Fitting a nanobody to a Halanaerobium helix-turn-helix protein

This site posed a problem of mixed chemistry: a binder had to cover a patch of leucines while accommodating exposed backbone and opposite charges along its rim. The target was a helix-turn-helix protein from Halanaerobium, and the binder was a nanobody. All structures and binding effects here were estimated by modeling, and none was tested experimentally.

Target sequence: MSAKLAQKIKRLRKEQNLTQIKLAKKAGIAQSFLSNIENDLQSPSLKNLEKISKALDISLPDLLK

Starting nanobody: QVQLQESGGGVVGPGGSLRLACAFSGRTSSIFVAAWFRQTPGEERDFVAAILLSDGDTSYGDFVEGRFTITRDNAKNTVNLQMNFLKPEDTADYYCAAISIEDPNFSYAYWGQGTQVTVSS

The predicted pose of the binder on its target:
């Protein structure tokens, strides 16, 4: 996963005043997994990326631009 | 593994229209996002539009302001950009790009060679 995508996920989460715990719960993923994603330590599957985008209320093409 | 070829560029007057096409070849089933970018010499590429090939969900750059429409034809392995109400500032090289589901970075790793759009009076 690119550092640009990881930073965008973190920025969008913070803009919505969501903690990692709250975003992870909303997306249906583990908080430790979201932390690794935001720090560019682990790449999500497409399915998990779709869950994150839905939880952030952003379309997947917008997230990946 | 995937090749992209743009077509449809040309010269039009202000307020005119053009329709760009991007044809995919190779491992086309691996492509899940297709997009258009544009670039003028000496500047970074600007995002124009993207489409998710599975459901047709889209995104547009702010400067588009409703003037362009990205569409897909999965049967023909093409993505099109309908460009209306063209302005001189839309003059640029337009590039098709794609994201493969097999790319763990989810980055635009596949690019065409570009097609020139020129808007002049």
């Amino acid at each position: 996963m690119s550092a640009k995508l990881a930073q965008k996920i973190k920025r969008l989460r913070k803009e919505q005043n969501l903690t990692q715990i709250k975003l992870a719960k909303k997306a249906g993923i583990a908080q430790s997994f979201l932390s690794n994603i935001e720090n560019d330590l682990q790449s999500p599957s497409l399915k998990n990326l779709e869950k994150i985008s839905k939880a952030l209320d952003i379309s997947l093409p917008d997230l990946l631009k | 593994q995937v090749q992209l070829q743009e077509s449809g560029g040309g010269v039009v007057g202000p307020g005119g229209s053009l329709r760009l096409a991007c044809a995919f070849s190779g491992r086309t089933s691996s492509i899940f996002v297709a997009a258009w970018f544009r670039q003028t010499p000496g500047e970074e590429r600007d995002f124009v539009a993207a489409i998710l090939l599975s459901d047709g969900d889209t995104s547009y750059g702010d400067f588009v302001e409703g003037r362009f429409t990205i569409t897909r034809d999965n049967a023909k392995n093409t993505v099109n950009l309908q460009m209306n109400f063209l302005k001189p500032e839309d003059t640029a090289d337009y590039y098709c790009a794609a994201i493969s589901i097999e790319d763990p970075n989810f980055s635009y790793a596949y690019w065409g060679q570009g097609t020139q759009v020129t808007v002049s009076s």

Numbering runs sequentially along each chain, without an antibody scheme. Mutated residues always belong to the nanobody, and the residues they touch to the target. Each mutant was compared with its parent, the best design up to that point.

1. The first mutant paired p.Thr58Leu and p.Ser59Arg in CDR2. Thr58 had grazed the target's Ser59 and Pro61, while the nanobody's Ser59 had packed against Pro61 and Asp62, hydrogen-bonding to the latter. When these were introduced, the predicted complex was far weaker, and the parent stayed. No reliable pose emerged; arginine might have suited Asp62, but perhaps clashed with the target's nearby Lys65.

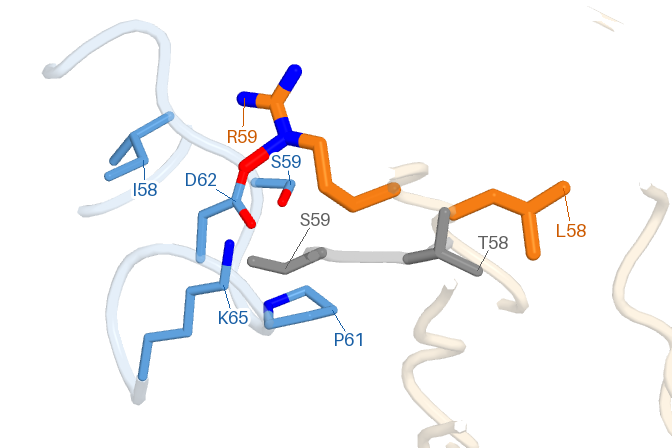
The p.Thr58Leu and p.Ser59Arg sites near target Pro61, Asp62 and Lys65, with old side chains gray, new ones orange and target residues blue. The close-ups each come from a single predicted structure, whose polar contacts are dashed; the text goes by what most predictions agree on, which may be fewer bonds.

2. In CDR1, p.Phe32Leu and p.Val33Met replaced a ring lying on Leu46 and Leu64 and a valine that scarcely reached Leu64. Introducing them gave an improvement in predicted binding, and this mutant became the parent. Leu32 kept only Leu46, but Met33 reached Leu60, Pro61 and Leu64, plausibly filling nonpolar space that valine had left empty. The nanobody's Asp57 also settled against Pro61, and its Phe106 against Leu64.

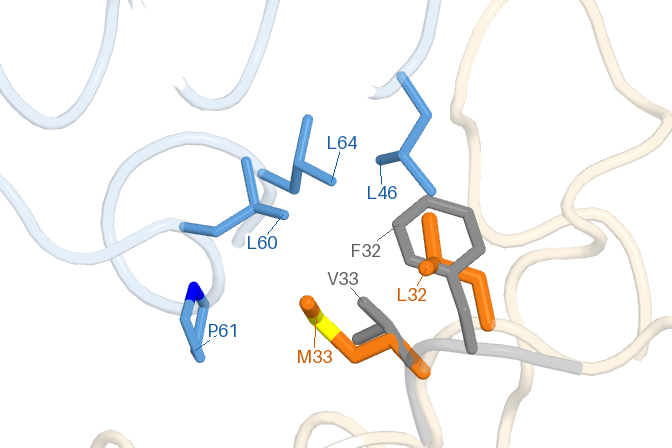
The p.Phe32Leu and p.Val33Met sites with target Leu46, Leu60, Pro61 and Leu64.

3. Next, p.Thr58Met altered the same peripheral threonine, and p.Phe106Gln replaced a CDR3 ring nestled among Leu5, Leu46, Leu49 and Leu64. Under these mutations, predicted affinity went down steeply, so neither was kept. The placement was uncertain, but a polar amide probably made a poor partner for those leucines.

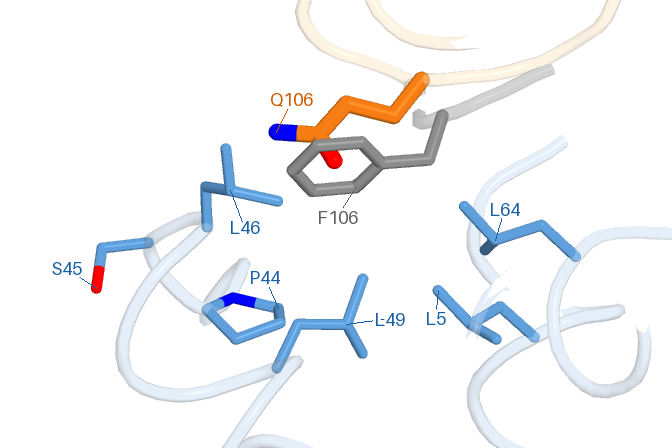
Mutation p.Phe106Gln, overlaid on the parent's pose, among target Leu5, Leu46, Leu49 and Leu64.

4. Mutation p.Phe106Tyr revisited that leucine-bound ring, alongside p.Asp57Ala at a CDR2 contact with Pro61. The pair left the predicted hold about as it was, and the parent remained. Ala57 still met Pro61. Tyr106 retained Leu5, Leu49 and Leu64 and hydrogen-bonded to the backbone of Pro44 and Leu46, which may have just repaid the cost of burying a hydroxyl.

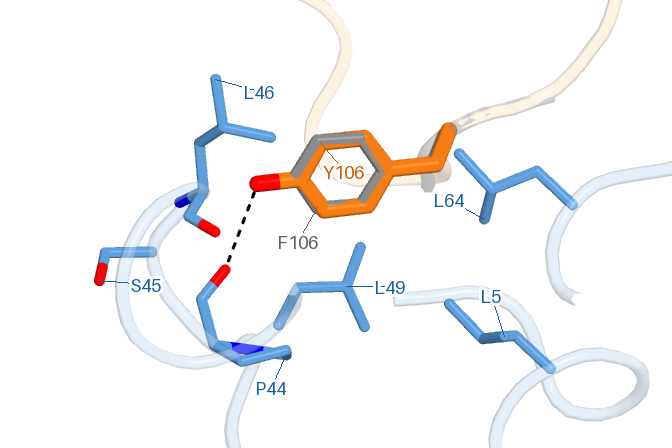
Mutation p.Phe106Tyr beside target Leu5, Pro44, Leu46, Leu49 and Leu64.

5. In CDR3, p.Ile101Thr and p.Tyr108Val changed residues resting on Leu46 and Lys65, respectively. They appeared to impair modeled binding severely and were dropped. No dependable complex formed, possibly because the shorter side chains fell short of their partners.

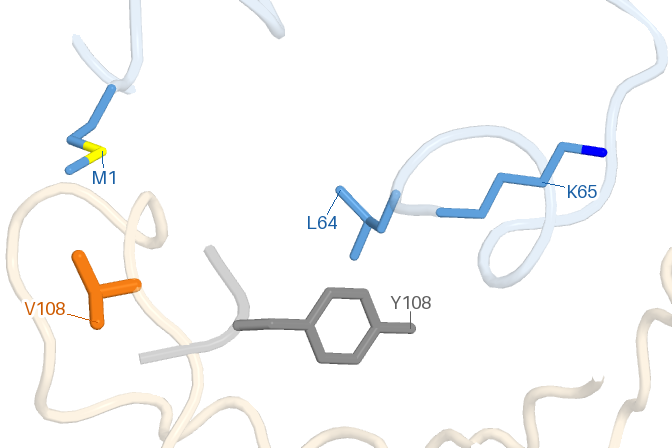
Mutation p.Tyr108Val, overlaid on the parent's pose, near target Leu64 and Lys65.

6. Then p.Leu32Phe restored the original ring where leucine had touched Leu46, and p.Ser59Glu replaced the serine bonded to Asp62. With the binder so modified, its predicted affinity rose, making this the new parent. Phe32 regained Leu64, while Glu59 packed on Pro61 and Asp62 and formed a salt bridge with Lys65. Either gain could have outweighed the like charge of nearby Asp62 and the loss of packing between Met33 and Leu64, Asp57 and Pro61, and Tyr108 and Lys65.

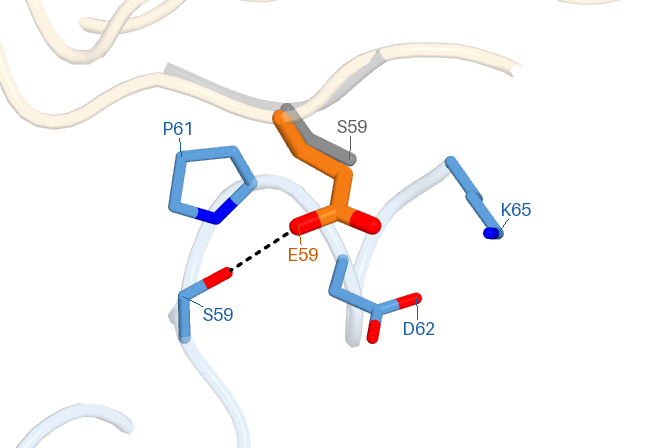
Mutation p.Ser59Glu with target Pro61, Asp62 and Lys65.

7. Mutation p.Glu59Asp shortened the acid paired with Lys65, while p.Phe106Leu replaced the ring, which now touched Pro44 as well as its leucines. When both were introduced, the modeled complex was much weaker, and the parent stood. The pose was unresolved; aspartate may have missed Lys65 while still repelling Asp62, and leucine offered less surface than a ring.

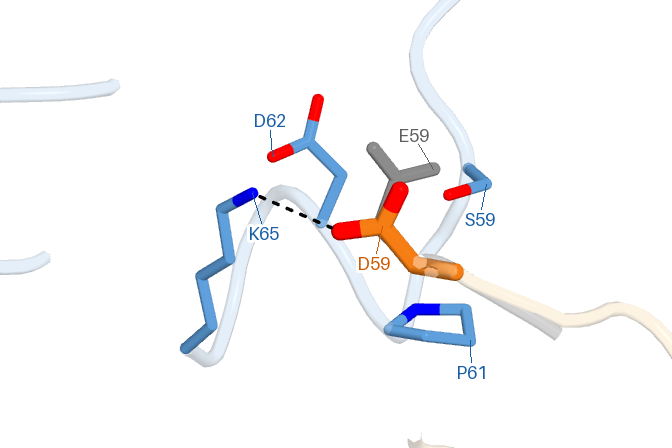
Mutation p.Glu59Asp near target Pro61, Asp62 and Lys65.

8. In CDR3, p.Asn105Thr replaced an asparagine that lay against Met1 and bonded to its backbone, and p.Ala109Arg changed a residue with no lasting target contact. Introducing them gave no real shift in predicted binding, so the parent was retained. Thr105 only brushed Met1, Ser2 and Leu5, and Arg109 found no steady partner, suggesting that the lost hydrogen bond was dispensable.

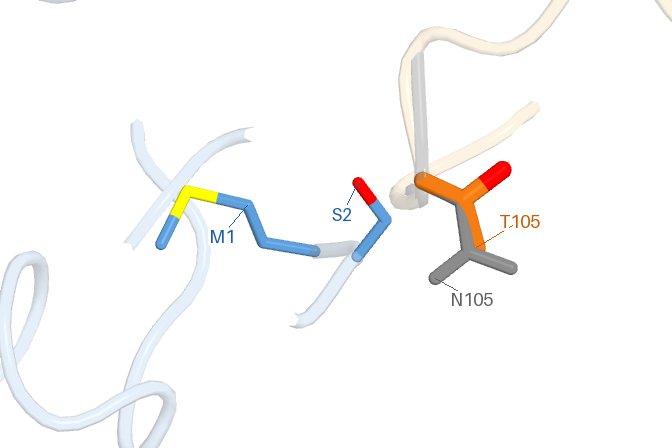
Mutation p.Asn105Thr beside target Met1 and Ser2.

9. Mutation p.Ala50Tyr enlarged a CDR2 residue at the edge of Pro61, while p.Phe106Leu again replaced the ring in the leucine cluster. Under this pair, computed affinity went down sharply, and both were discarded. No convincing pose was found. Tyrosine may have crowded the interface, though sharing Leu106 with mutant 7 cast suspicion on the missing ring.

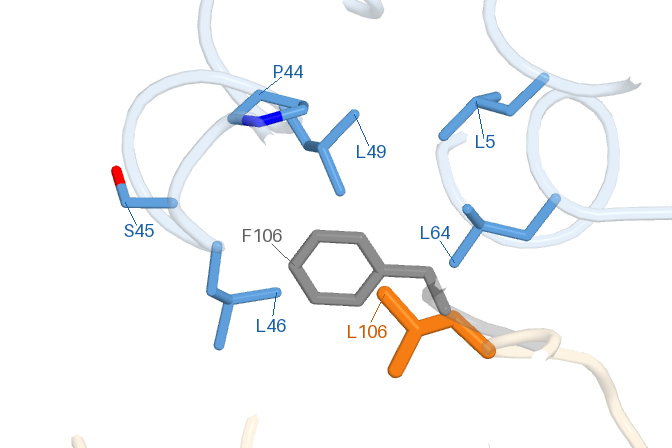
Mutation p.Phe106Leu among target Leu5, Pro44, Leu46, Leu49 and Leu64.

10. Mutations p.Thr58Val and p.Tyr108Val altered light contacts, the former with target Ser59 and Pro61, the latter with Leu64 and Lys65. They left the predicted hold far looser, with no trustworthy pose, and were set aside. Such slight contacts did not explain so large a loss.

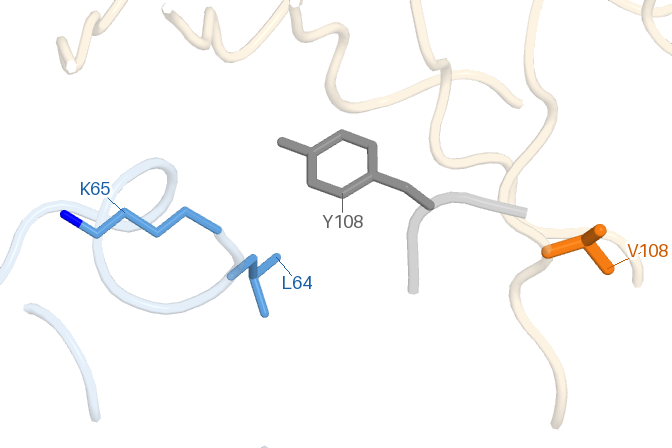
Mutation p.Tyr108Val, overlaid on the parent's pose, beside target Leu64 and Lys65.

11. Mutation p.Leu52Phe changed a CDR2 contact with Leu60, and p.Pro104Leu replaced a CDR3 proline whose backbone hydrogen-bonded to Met1 and Ser43. Together they appeared to impair modeled binding greatly, so the parent stayed. The complex was poorly defined; phenylalanine may have been too bulky, or proline may have been holding its loop in shape.

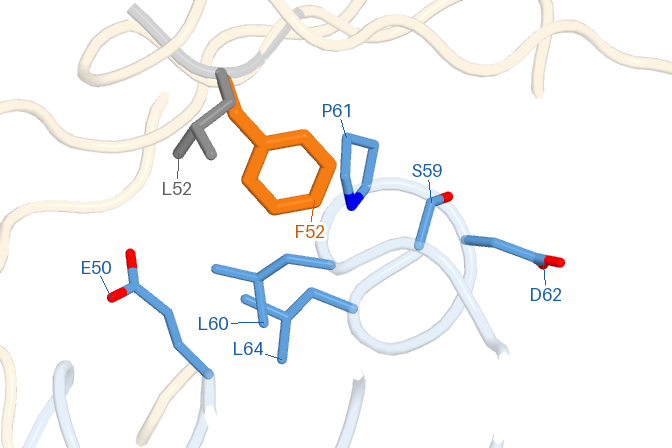
Mutation p.Leu52Phe, overlaid on the parent's pose, near target Leu60 and Pro61.

12. Mutations p.Glu59Pro and p.Pro104Met replaced the partner of Lys65 and the proline bonded to Met1 and Ser43. With the binder modified this way, its predicted affinity fell a long way, and neither was adopted. Pro59 kept Pro61 and Asp62 but lacked the salt bridge, while Met104 bonded only to Met1. Both polar losses probably mattered.

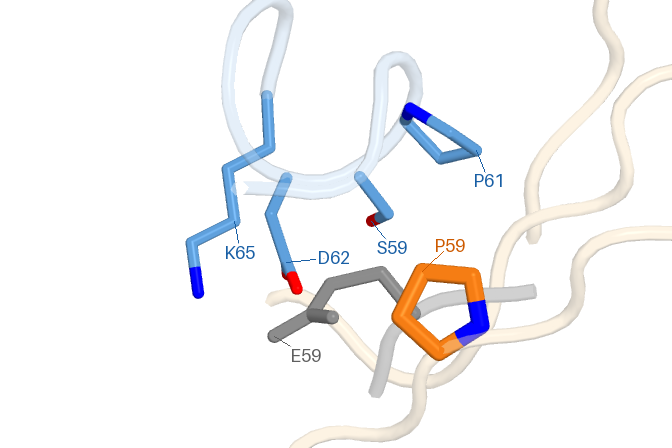
Mutation p.Glu59Pro with target Pro61, Asp62 and Lys65.

13. In CDR2, p.Leu52Ile reshaped the contact with Leu60, and p.Asp57Glu lengthened an acid skimming target Ser59 and Pro61. When these were introduced, the predicted complex was far weaker, and the parent remained. Ile52 met Leu60 and Pro61, and Glu57 met Pro61, but the nanobody's Glu59 lost its bridge to Lys65. The added packing apparently could not compensate.

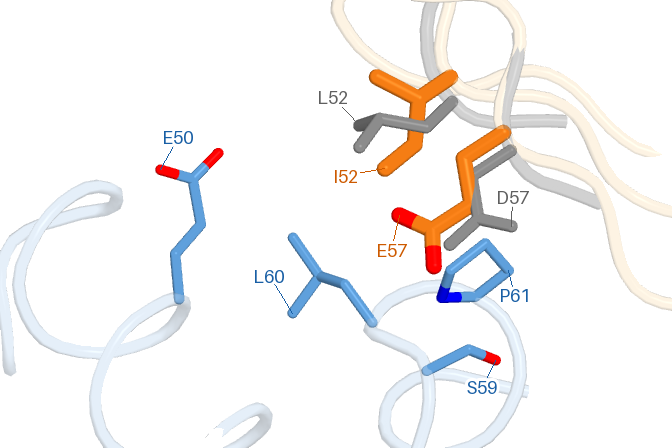
The p.Leu52Ile and p.Asp57Glu sites near target Ser59, Leu60 and Pro61.

14. Mutation p.Glu59Gly removed the side chain bridging to Lys65, and p.Ile99Tyr enlarged a CDR3 residue resting on Leu64. Introducing them gave a steep decline in predicted binding, and they were rejected. No firm pose resulted; glycine could form no salt bridge, and tyrosine may have overfilled the space beside Leu64.

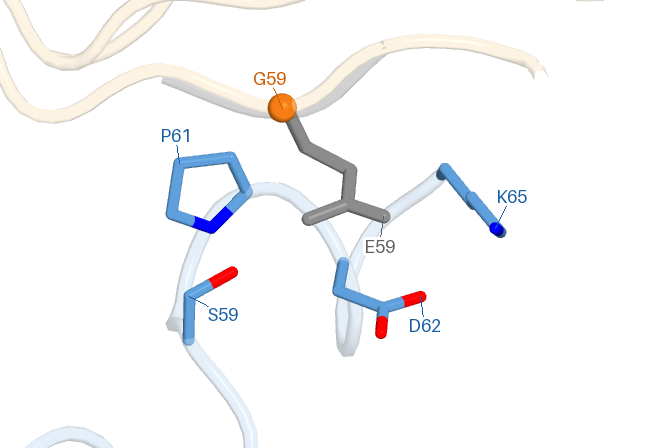
Mutation p.Glu59Gly, overlaid on the parent's pose, near target Asp62 and Lys65.

15. Mutations p.Thr58Ser and p.Tyr108Pro returned to the faint contacts near Pro61 and Lys65. Under them, expected affinity went down heavily, and the parent was kept. Without a credible pose the cause was unclear, though these positions may have supported the nanobody's own loops.

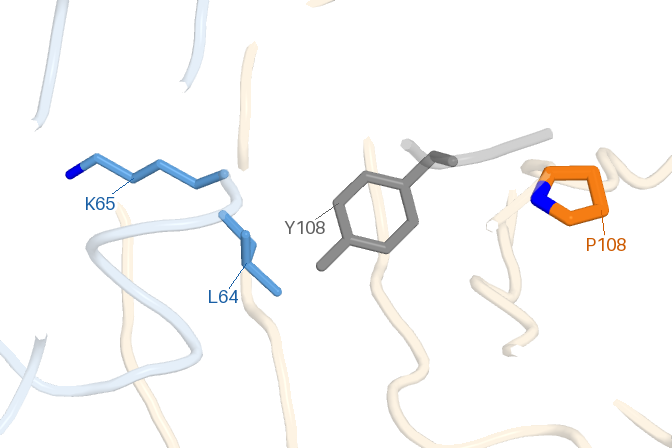
Mutation p.Tyr108Pro, overlaid on the parent's pose, beside target Leu64 and Lys65.

16. Mutation p.Phe32Ile replaced the ring on Leu46 and Leu64, and p.Phe106Pro the ring in the leucine cluster. They left the modeled hold much looser and were abandoned. No settled pose appeared. Since leucine had been tolerated at position 32, proline's small surface and constrained backbone seemed the likelier cause.

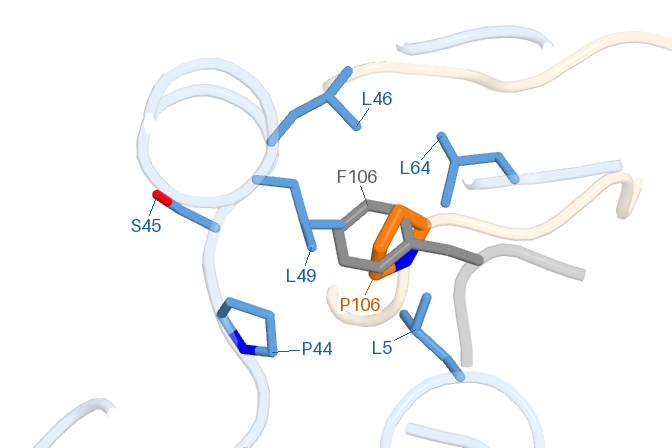
Mutation p.Phe106Pro among target Leu5, Pro44, Leu46, Leu49 and Leu64.

17. Mutation p.Ile101Glu put an acid where isoleucine had touched Leu46, and p.Ala109Arg again changed a position without steady contacts. The pair appeared to improve modeled binding and was carried forward. Glu101 still packed on Leu46, presumably through its methylenes, Arg109 had no regular partner, and the nanobody's Asn105 gained a hydrogen bond to the target's Ser2 backbone. A subtle loop adjustment may have helped, but neither mutation could be credited alone.

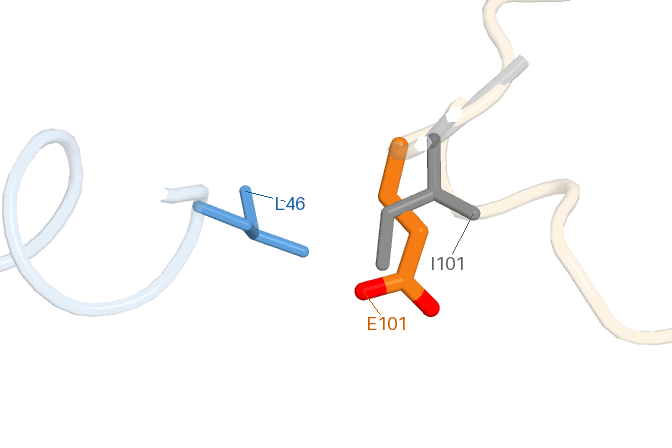
Mutation p.Ile101Glu beside target Leu46.

Mutant 17 was the best design overall, predicted to bind far better than the start through a confidently modeled interface. It carried p.Val33Met, p.Ser59Glu, p.Ile101Glu and p.Ala109Arg.

Final nanobody: QVQLQESGGGVVGPGGSLRLACAFSGRTSSIFMAAWFRQTPGEERDFVAAILLSDGDTEYGDFVEGRFTITRDNAKNTVNLQMNFLKPEDTADYYCAAISEEDPNFSYRYWGQGTQVTVSS

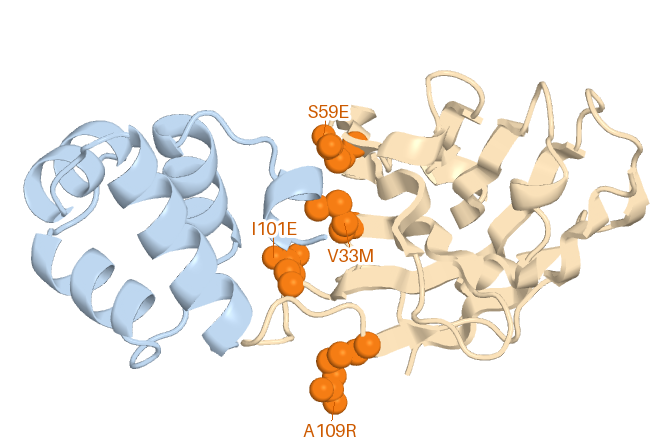
The final complex, with the target pale blue, the nanobody pale orange and side chains differing from the start as orange spheres.

What did this target want? The predictions favored broad nonpolar cover for its leucines: an aromatic ring at nanobody position 106, Phe32 and Ile99 against Leu64, and Met33 and Leu52 against Leu60. Position 101 seemed to need reach toward Leu46, but accepted a charged tip. At the rim, they favored a long acid at position 59 to pair with the target's Lys65, framework Phe47 against that same lysine, and Pro104 presenting its backbone to Met1 and Ser43.

The predictions disfavored nonaromatic residues at position 106, loss of the salt bridge or Pro104, extra bulk at positions 50, 52 and 99, and changes to the lightly contacting Thr58 and Tyr108. Because mutations always came in pairs, each of these preferences remained an inference.